# Side-chain edits in a minibinder against L-rhamnose mutarotase

The surface covered by the binder on L-rhamnose mutarotase from Eubacteriales combined a helical face, a neighbouring strand near the C-terminus, and nearby loops and strands.

Target sequence: MIRNSFAWRLKPGMREAFGRILRENWEAISAHLAICEFHNFSVWNAEDLLFGYFETDYDLAELKESRKEPFREWNRKLSDCIDWISEPWKAMRLMYQDFGIVRSEKDLIRHRVFMTRLKPGMEEEYKRRHDALIEARGGKITPGPDSNFSIWYAGGYIFGYDEIDTTMERDRTQADIDADIAWETRMFEIMDWITNDVDWISGEVHAPVRLICQRR

Starting sequence of the 89-residue minibinder: MARFEILRGFFLTPGGVRYLAVLYREDGRYYVLNRSEDDENFFTLDEFDNLDDAIEWIDDDDDVEEELDPDDEELIEMVERYLDRMEYR

Structure prediction before any mutation:
């Protein structure tokens, strides 16, 4: 399984036009997602950012040009509403992975999707800090609620996608809370939160993340 | 206190495919959630700053068909399931 991601920015004042075009074309596009075997497809919104995620059993470079045309038609219809943040037909840079044991029963997951603005020049530091977490795990898969977690980068933005296995969730201990606070405090040195995840340092209220469209 | 308030429920058929749609309010913002009649995992969401914009958007859509009672339990369940998928922590 290969994980893919993309990102767009809504143009000012174009939210309602975007919604109408999306609704009018979604069924046709969703049928074509199935033809191309794009699985677990979703698009998420916070403020003017749109973050897309999907999975394939092949590299997108292998997708025939004829199979791309319905998506290009969709992008042409959306062109007055959005600008690409990421490069079309190429996954964003992967900054972190903790895939765990992927829960196949998607009715038993909840999503945790988040977005941040990375401070200029901090791409390698962001990745280094997350690579250290991966190294600390020693390559072991420990069963836990994070069942499909990846973090992506494009255009100065961080996009996090996590599927949380609700059958494995447990109440957080004080040690868990303290560790999360410590981590987020350090991460705040190199980024600013866009979404309503955790921002207890500033007390600032951030925009909620919304699922815009989905096909599993 | 209610997490959200259902304002309208309706069917629409953009591009020949039938959706169940619900206009709801949450935290001072307005949303139209559109779910495929046949697949609860196949949906879209529209957002509005105020009620007048949402109503105007719906009333301008020629694909809007049958309206439902806002108290219909399916509308409540639809919004609840959607929001539960995005619950943080």
């Amino acid at each position: 399984m290969i994980r893919n991601s993309f990102a767009w920015r809504l143009k000012p004042g174009m939210r309602e036009a975007f919604g109408r075009i999306l609704r009018e074309n979604w069924e046709a596009i969703s049928a074509h997602l199935a033809i191309c075997e794009f699985h677990n497809f979703s698009v998420w919104n916070a403020e003017d950012l749109l973050f897309g995620y999907f999975e394939t059993d092949y590299d997108l470079a292998e997708l025939k040009e004829s199979r791309k045309e319905p998506f290009r038609e969709w992008n042409r219809k959306l062109s007055d509403c959005i600008d690409w943040i990421s490069e079309p037909w190429k996954a964003m840079r992967l900054m972190y992975q903790d895939f765990g044991i992927v829960r196949s029963e998607k009715d038993l997951i909840r999503h945790r999707v988040f977005m941040t603005r990375l401070k200029p020049g901090m791409e390698e530091e962001y990745k280094r800090r997350h690579d250290a977490l991966i190294e600390a795990r020693g390559g072991k898969i420990t069963p836990g609620p994070d069942s499909n977690f990846s973090i992506w980068y494009a255009g100065g933005y961080i996009f996090g996608y996590d599927e949380i296995d609700t059958t494995m969730e447990r109440d957080r201990t004080q040690a868990d809370i303290d560790a999360d606070i410590a981590w987020e405090t350090r991460m705040f040195e190199i980024m600013d939160w866009i979404t309503n995840d955790v921002d207890w340092i500033s007390g600032e209220v951030h925009a909620p993340v919304r699922l815009i469209c989905q096909r599993r | 206190m209610a997490r959200f308030e259902i304002l309208r429920g309706f069917f629409l058929t953009p591009g020949g495919v039938r959706y169940l749609a619900v206009l709801y309010r949450e935290d001072g913002r307005y949303y139209v959630l559109n779910r495929s009649e046949d697949d609860e995992n196949f949906f879209t969401l529209d957002e509005f700053d105020n009620l007048d914009d949402a109503i105007e958007w719906i009333d301008d859509d020629d694909d809007v068909e049958e309206e439902l009672d806002p108290d219909d339990e399916e509308l409540i369940e639809m919004v609840e399931r959607y929001l539960d998928r995005m619950e943080y922590r």

All structures and binding effects described here were predicted by computation, not measured in the laboratory. Every edit was made in the binder, and each mutant was compared with the parent, the best design up to that point.

## 1. Thr44 to Phe and Glu47 to Lys

Both positions lay on the binder's fourth strand. Thr44 rested on target Leu22 and Trp26, and Glu47 formed salt bridges with target Arg15 and Arg210. Relative to the parent, the edits made the predicted interaction much stronger, and both were kept.

Phe44 retained the old contacts and also reached target Arg23, plausibly covering more of the helix with its ring. Lys47 gave up the salt bridges and lay against the like-charged Arg15, so its contacts did not explain the gain.

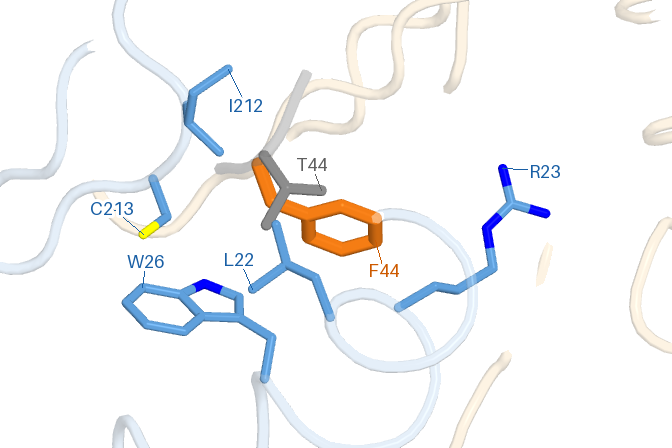
Thr44 to Phe near target Leu22, Arg23 and Trp26, with the old side chain gray, the new one orange and target residues blue. Here and below, any dashes link polar atoms that lie close in one sampled model; the text goes by what most predictions agree on, which may be fewer bonds.

## 2. Leu45 to Gln, Trp57 to Tyr and Met86 to Tyr

Leu45, on the fourth strand, touched target Arg210 and Ile212. Trp57, in the first helix, covered target Gly19, Arg20 and Arg23, while Met86, in the second, met target Trp44, Arg210 and Leu211. With these edits, the binder was predicted to bind far less tightly.

No reliable pose emerged. Each edit may have disturbed nonpolar packing, but their effects could not be separated.

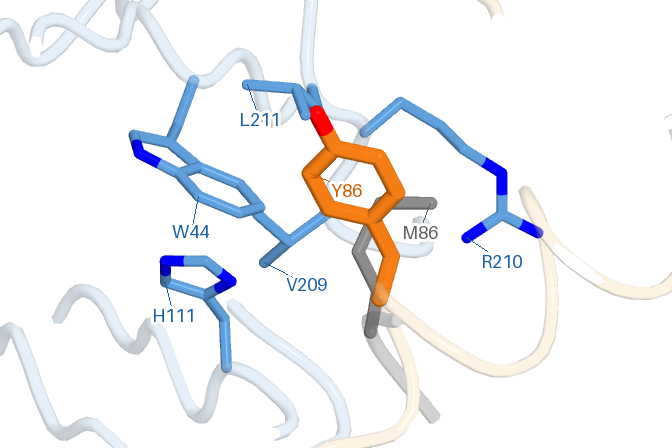
Met86 to Tyr, overlaid on the parent's pose, near target Trp44, Arg210 and Leu211.

## 3. Leu45 to Phe and Tyr82 to Met

Leu45 paired its backbone with target Ile212. Tyr82, in the second helix, lay against target Arg210 and Leu211 and hydrogen-bonded to the Leu211 backbone. In this mutant, the modelled interaction was greatly weakened.

The binder could not be placed with confidence. Methionine lacked the tyrosine hydroxyl, and phenylalanine may have fitted poorly beside the paired strands.

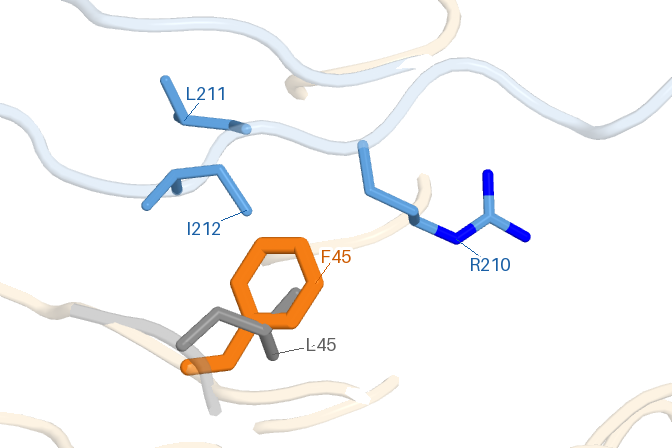
Leu45 to Phe, overlaid on the parent's pose, near target Arg210, Leu211 and Ile212.

## 4. Asn41 to Leu, Phe42 to Leu and Lys47 to Glu

The loop residue Asn41 hydrogen-bonded to target Arg216. On the adjoining strand, Phe42 covered target Trp26, Glu27 and Ser30, and Lys47 lay against target Arg15. Predicted engagement of the target waned sharply.

The pose was unresolved. Glu47 had been compatible with the starting complex, so its return may not have been the whole cause; losing the Asn41 amide was another candidate.

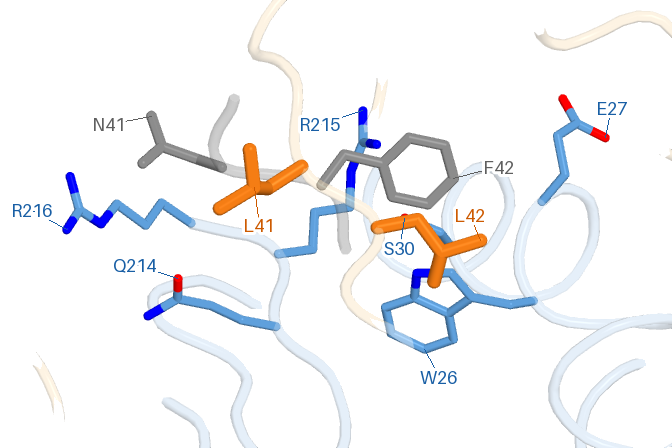
Phe42 to Leu and Asn41 to Leu, overlaid on the parent's pose, near target Trp26, Glu27, Ser30 and Arg216.

## 5. Phe42 to Val and Asp53 to Ser

Phe42 lay on the target helix around Trp26, and Asp53, in the binder's first helix, sat close to target Glu16. By the model's reckoning, this mutant was a stronger binder, and it became the parent.

Val42 touched target Trp26 and Arg215, Ser53 only grazed Glu16, and binder Phe44 gained contact with target Cys213. Relief of acid–acid repulsion or valine's preference for strands could have accounted for the gain.

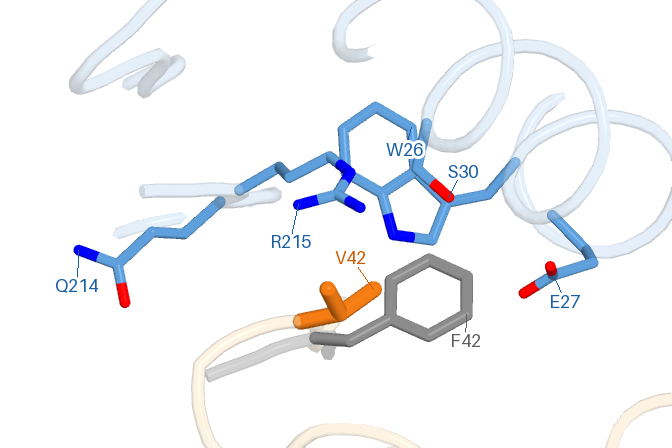
Phe42 to Val near target Trp26, Glu27, Ser30 and Arg215.

## 6. Arg29 to Tyr and Glu87 to Asp

Arg29, on the third strand, touched target Ala207. Glu87, in the terminal loop, hydrogen-bonded through its backbone to target Arg110. The mutant's predicted affinity decreased.

Both new residues made only marginal contact, and binder Tyr88 lost its hold on target Arg112 and Val113, suggesting a loosened tail.

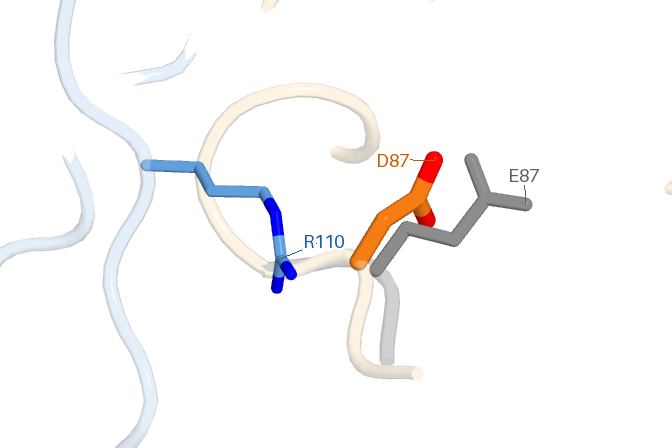
Glu87 to Asp near target Arg110.

## 7. Arg29 to Met and Glu87 to Leu

The same residues, contacting target Ala207 and Arg110 respectively, were exchanged for nonpolar ones. Relative to the parent, this made the computed interaction much weaker.

No dependable pose was found. The modest original contacts did not explain so large a loss.

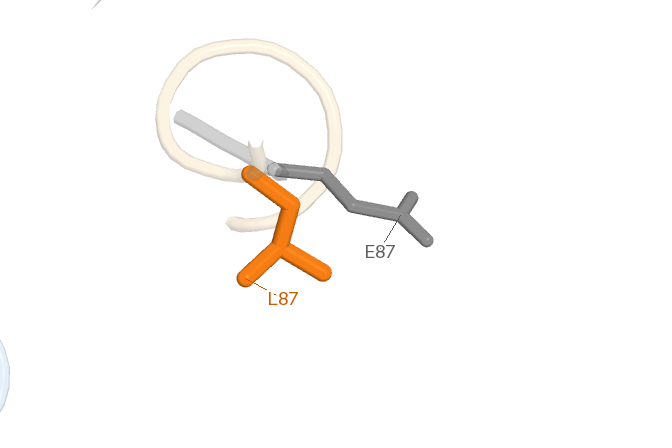
Glu87 to Leu, with no target residue close enough to be drawn.

## 8. Asn41 to Leu, Phe44 to Asp and Leu45 to Trp

Asn41 bonded to target Arg216, Phe44 rested on target Leu22, Arg23, Trp26 and Cys213, and Leu45 paired with target Ile212. With these edits, the binder appeared in the model to bind far less tightly.

The pose shifted. Asp44 took over the backbone pairing with Ile212 and formed a salt bridge with target Arg210. Trp45 lay among target Leu10, Arg15 and Phe18, and Leu41 met target Ser30 and Arg215. The strand had apparently slipped out of register, and its new contacts did not compensate.

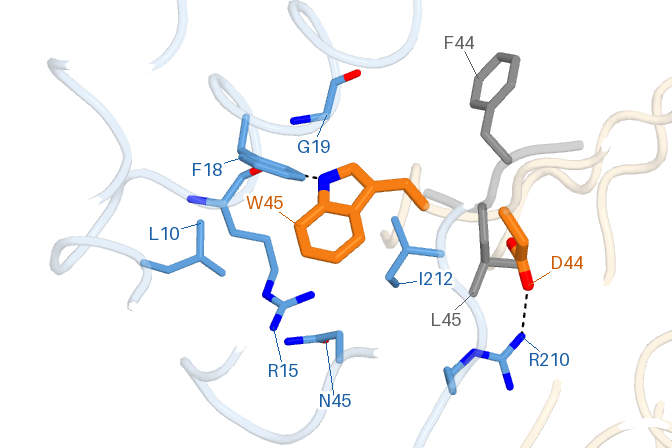
Leu45 to Trp and Phe44 to Asp near target Arg15, Phe18, Arg210 and Ile212.

## 9. Phe43 to Leu, Asp46 to Ile and Arg85 to Asp

On the fourth strand, Phe43 touched target Leu211 and Gln214, and Asp46 formed a salt bridge with target Arg23. Arg85, in the second helix, shared a backbone hydrogen bond with target His111 but lay near target Arg216. In this mutant, the predicted interaction was strengthened, and all three edits were carried forward.

Leu43 preserved the phenylalanine's contacts, Ile46 settled on target Gly19 and Leu22, and binder Asp63 picked up a salt bridge to Arg23. Asp85 bonded more extensively to His111 and removed a positive charge near Arg216. Added nonpolar packing and better charge matching may both have helped.

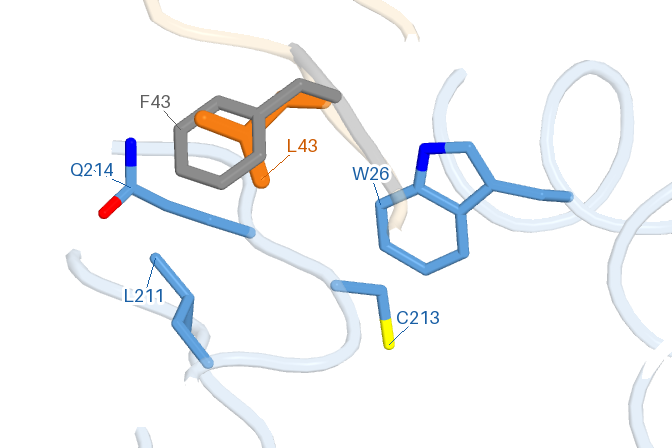
Phe43 to Leu near target Trp26, Leu211 and Gln214.

## 10. Glu26 to Met, Leu43 to Gln and Tyr82 to Phe

Glu26, on the second strand, formed a salt bridge with target Arg210. Leu43 and Tyr82 both touched target Leu211, the tyrosine also bonding to its backbone. Modelled engagement of the target fell steeply.

The placement was uncertain. Losing the Glu26 charge, the Tyr82 hydroxyl or nonpolar contact at position 43 could each have contributed.

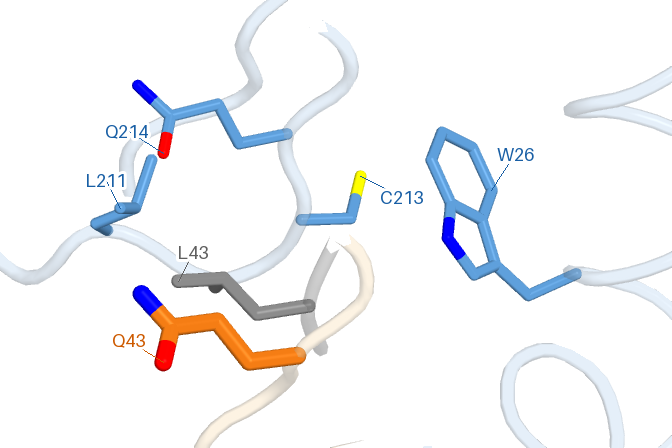
Leu43 to Gln near target Trp26, Leu211 and Gln214.

## 11. Phe44 to Asp and Met86 to Gln

Phe44 occupied the patch around target Leu22 and Trp26, and Met86 that around target Trp44 and Leu211. By the model's reckoning, the mutant was a far weaker binder than the parent.

It had no convincing pose. Burying a carboxylate against leucine and tryptophan was probably costly, although the glutamine may have added to the loss.

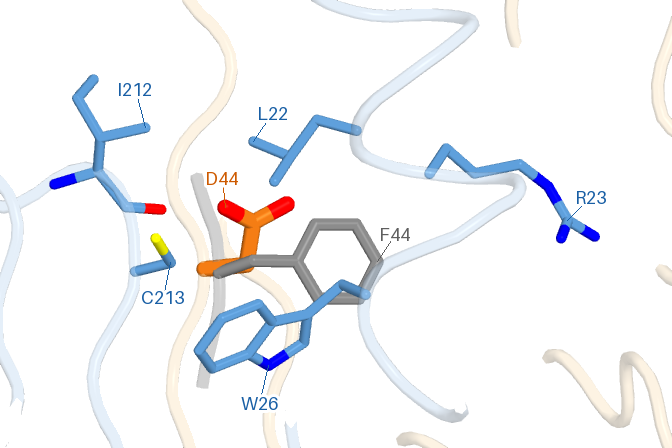
Phe44 to Asp, overlaid on the parent's pose, near target Leu22, Arg23 and Trp26.

## 12. Asp49 to Asn and Tyr88 to Asn

Both were loop residues: Asp49 brushed target Arg15, and Tyr88 leaned on target Asp197. Predicted affinity was roughly maintained, and the parent was retained.

Asn49 made no lasting contact, while Asn88 hydrogen-bonded to target Asn196. Both positions seemed peripheral.

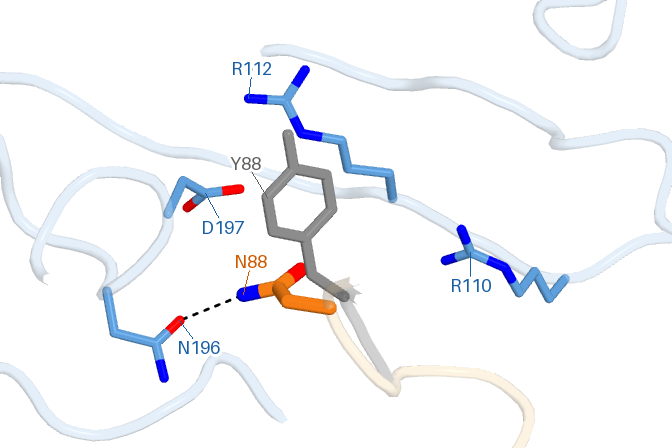
Tyr88 to Asn near target Asn196 and Asp197.

## 13. Met86 to Thr and Tyr88 to Asp

Met86 touched target Trp44, Arg210 and Leu211, and Tyr88 touched target Asp197. Relative to the parent, the edits made the predicted interaction neither appreciably stronger nor weaker, and they were not kept.

Thr86 still reached Trp44 and Leu211, suggesting that a small side chain could suffice there. Asp88 was tolerated despite the like charge of Asp197.

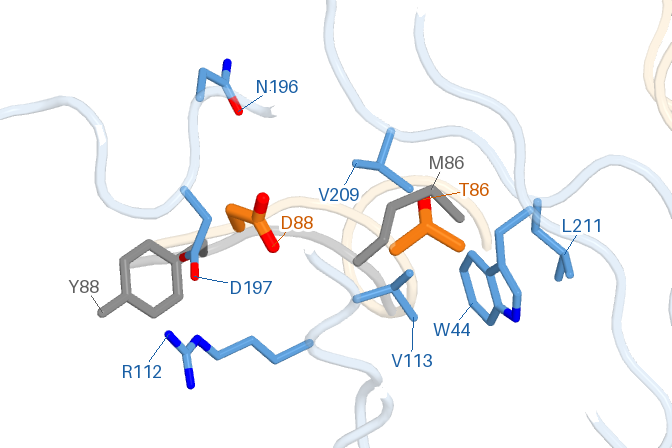
Met86 to Thr and Tyr88 to Asp near target Trp44, Asp197 and Leu211.

## 14. Phe44 to Ile and Glu87 to Asp

Phe44 spanned the target's helix and strand, from Trp26 to Cys213, and the Glu87 backbone bonded to target Arg110. With these edits, the binder was expected to bind less tightly.

Ile44 kept the helix contacts but missed Cys213, and binder residues 41 to 43 lost some contacts. Asp87 retained its bond. The smaller side chain at 44 may have filled the site less well, but Asp87 had also appeared in mutant 6, so the cause remained ambiguous.

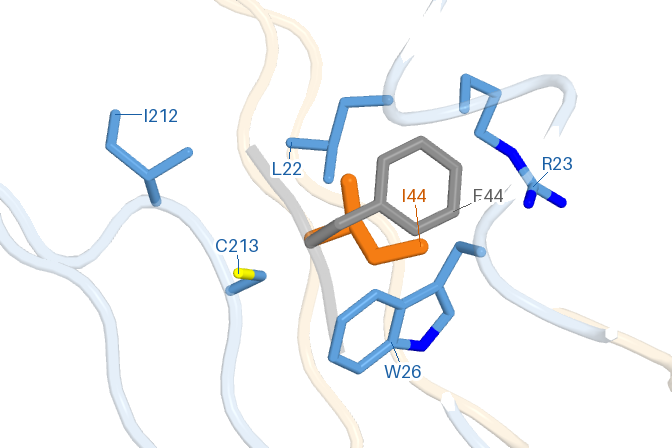
Phe44 to Ile near target Leu22, Trp26 and Cys213.

## 15. Leu43 to Glu and Phe44 to Glu

Leu43 lay against target Leu211 and Gln214, and Phe44 against the patch around target Trp26. In this mutant, the computed interaction was severely weakened.

No trustworthy pose remained, probably because adjacent carboxylates were poorly suited to these largely nonpolar sites.

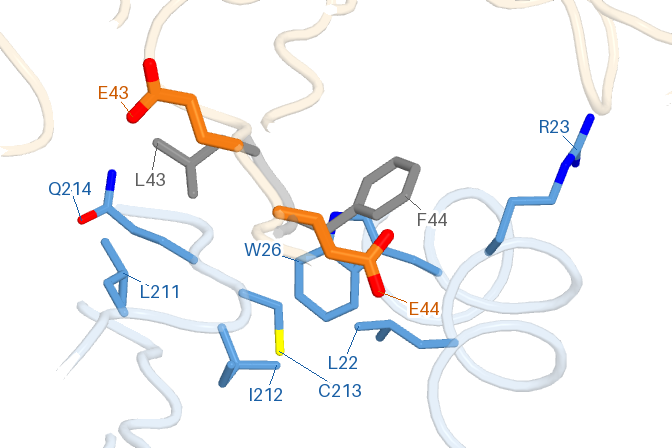
Phe44 to Glu and Leu43 to Glu, overlaid on the parent's pose, near target Leu22, Trp26, Leu211 and Gln214.

## What the target wanted from a binder

Mutant 9 was the best design overall, with a confidently modelled interface and much stronger predicted binding than the start. It carried Val42, Leu43, Phe44, Ile46, Lys47, Ser53 and Asp85.

Final sequence: MARFEILRGFFLTPGGVRYLAVLYREDGRYYVLNRSEDDENVLFLIKFDNLDSAIEWIDDDDDVEEELDPDDEELIEMVERYLDDMEYR

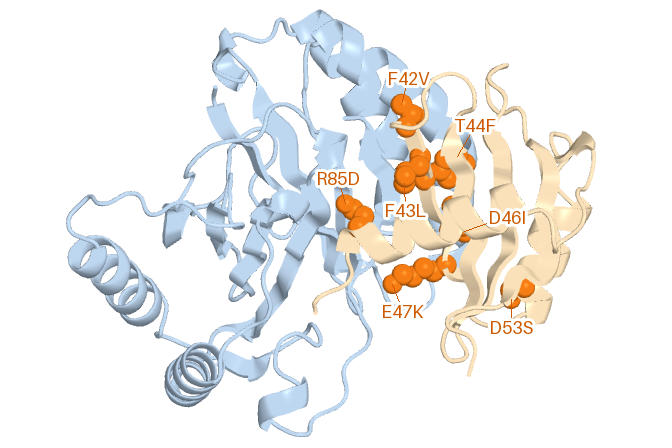
The final complex, with the target pale blue, the binder pale orange and side chains that differ from the start as orange spheres.

The predictions favored a nonpolar binder strand, from Val42 to Ile46, whose backbone paired with target Ile212 and Gln214. Phenylalanine at 44 covered target Leu22, Trp26 and Cys213, with isoleucine at 46 alongside and leucines at 43 and 45 against the target strand.

Around this core, the favored design kept binder Trp57 on target Arg20 and Arg23, and binder Tyr82 and Met86 on target Leu211. Polar support came from binder Asn41, Glu26 and Asp85, facing target Arg216, Arg210 and His111 respectively, and from binder Asp61 and Asp63 at target Arg23. A neutral residue at 53 avoided repelling target Glu16. Positions 49 and 88 tolerated change, as did 86 when given threonine.

The predictions disfavored mutants with acids at 44, glutamine or glutamate at 43, or replacements of Asn41, Leu45, Tyr82 or the Arg29 and Glu87 pair. Because edits were always made together, these preferences were inferred from combinations and were not established for any single residue.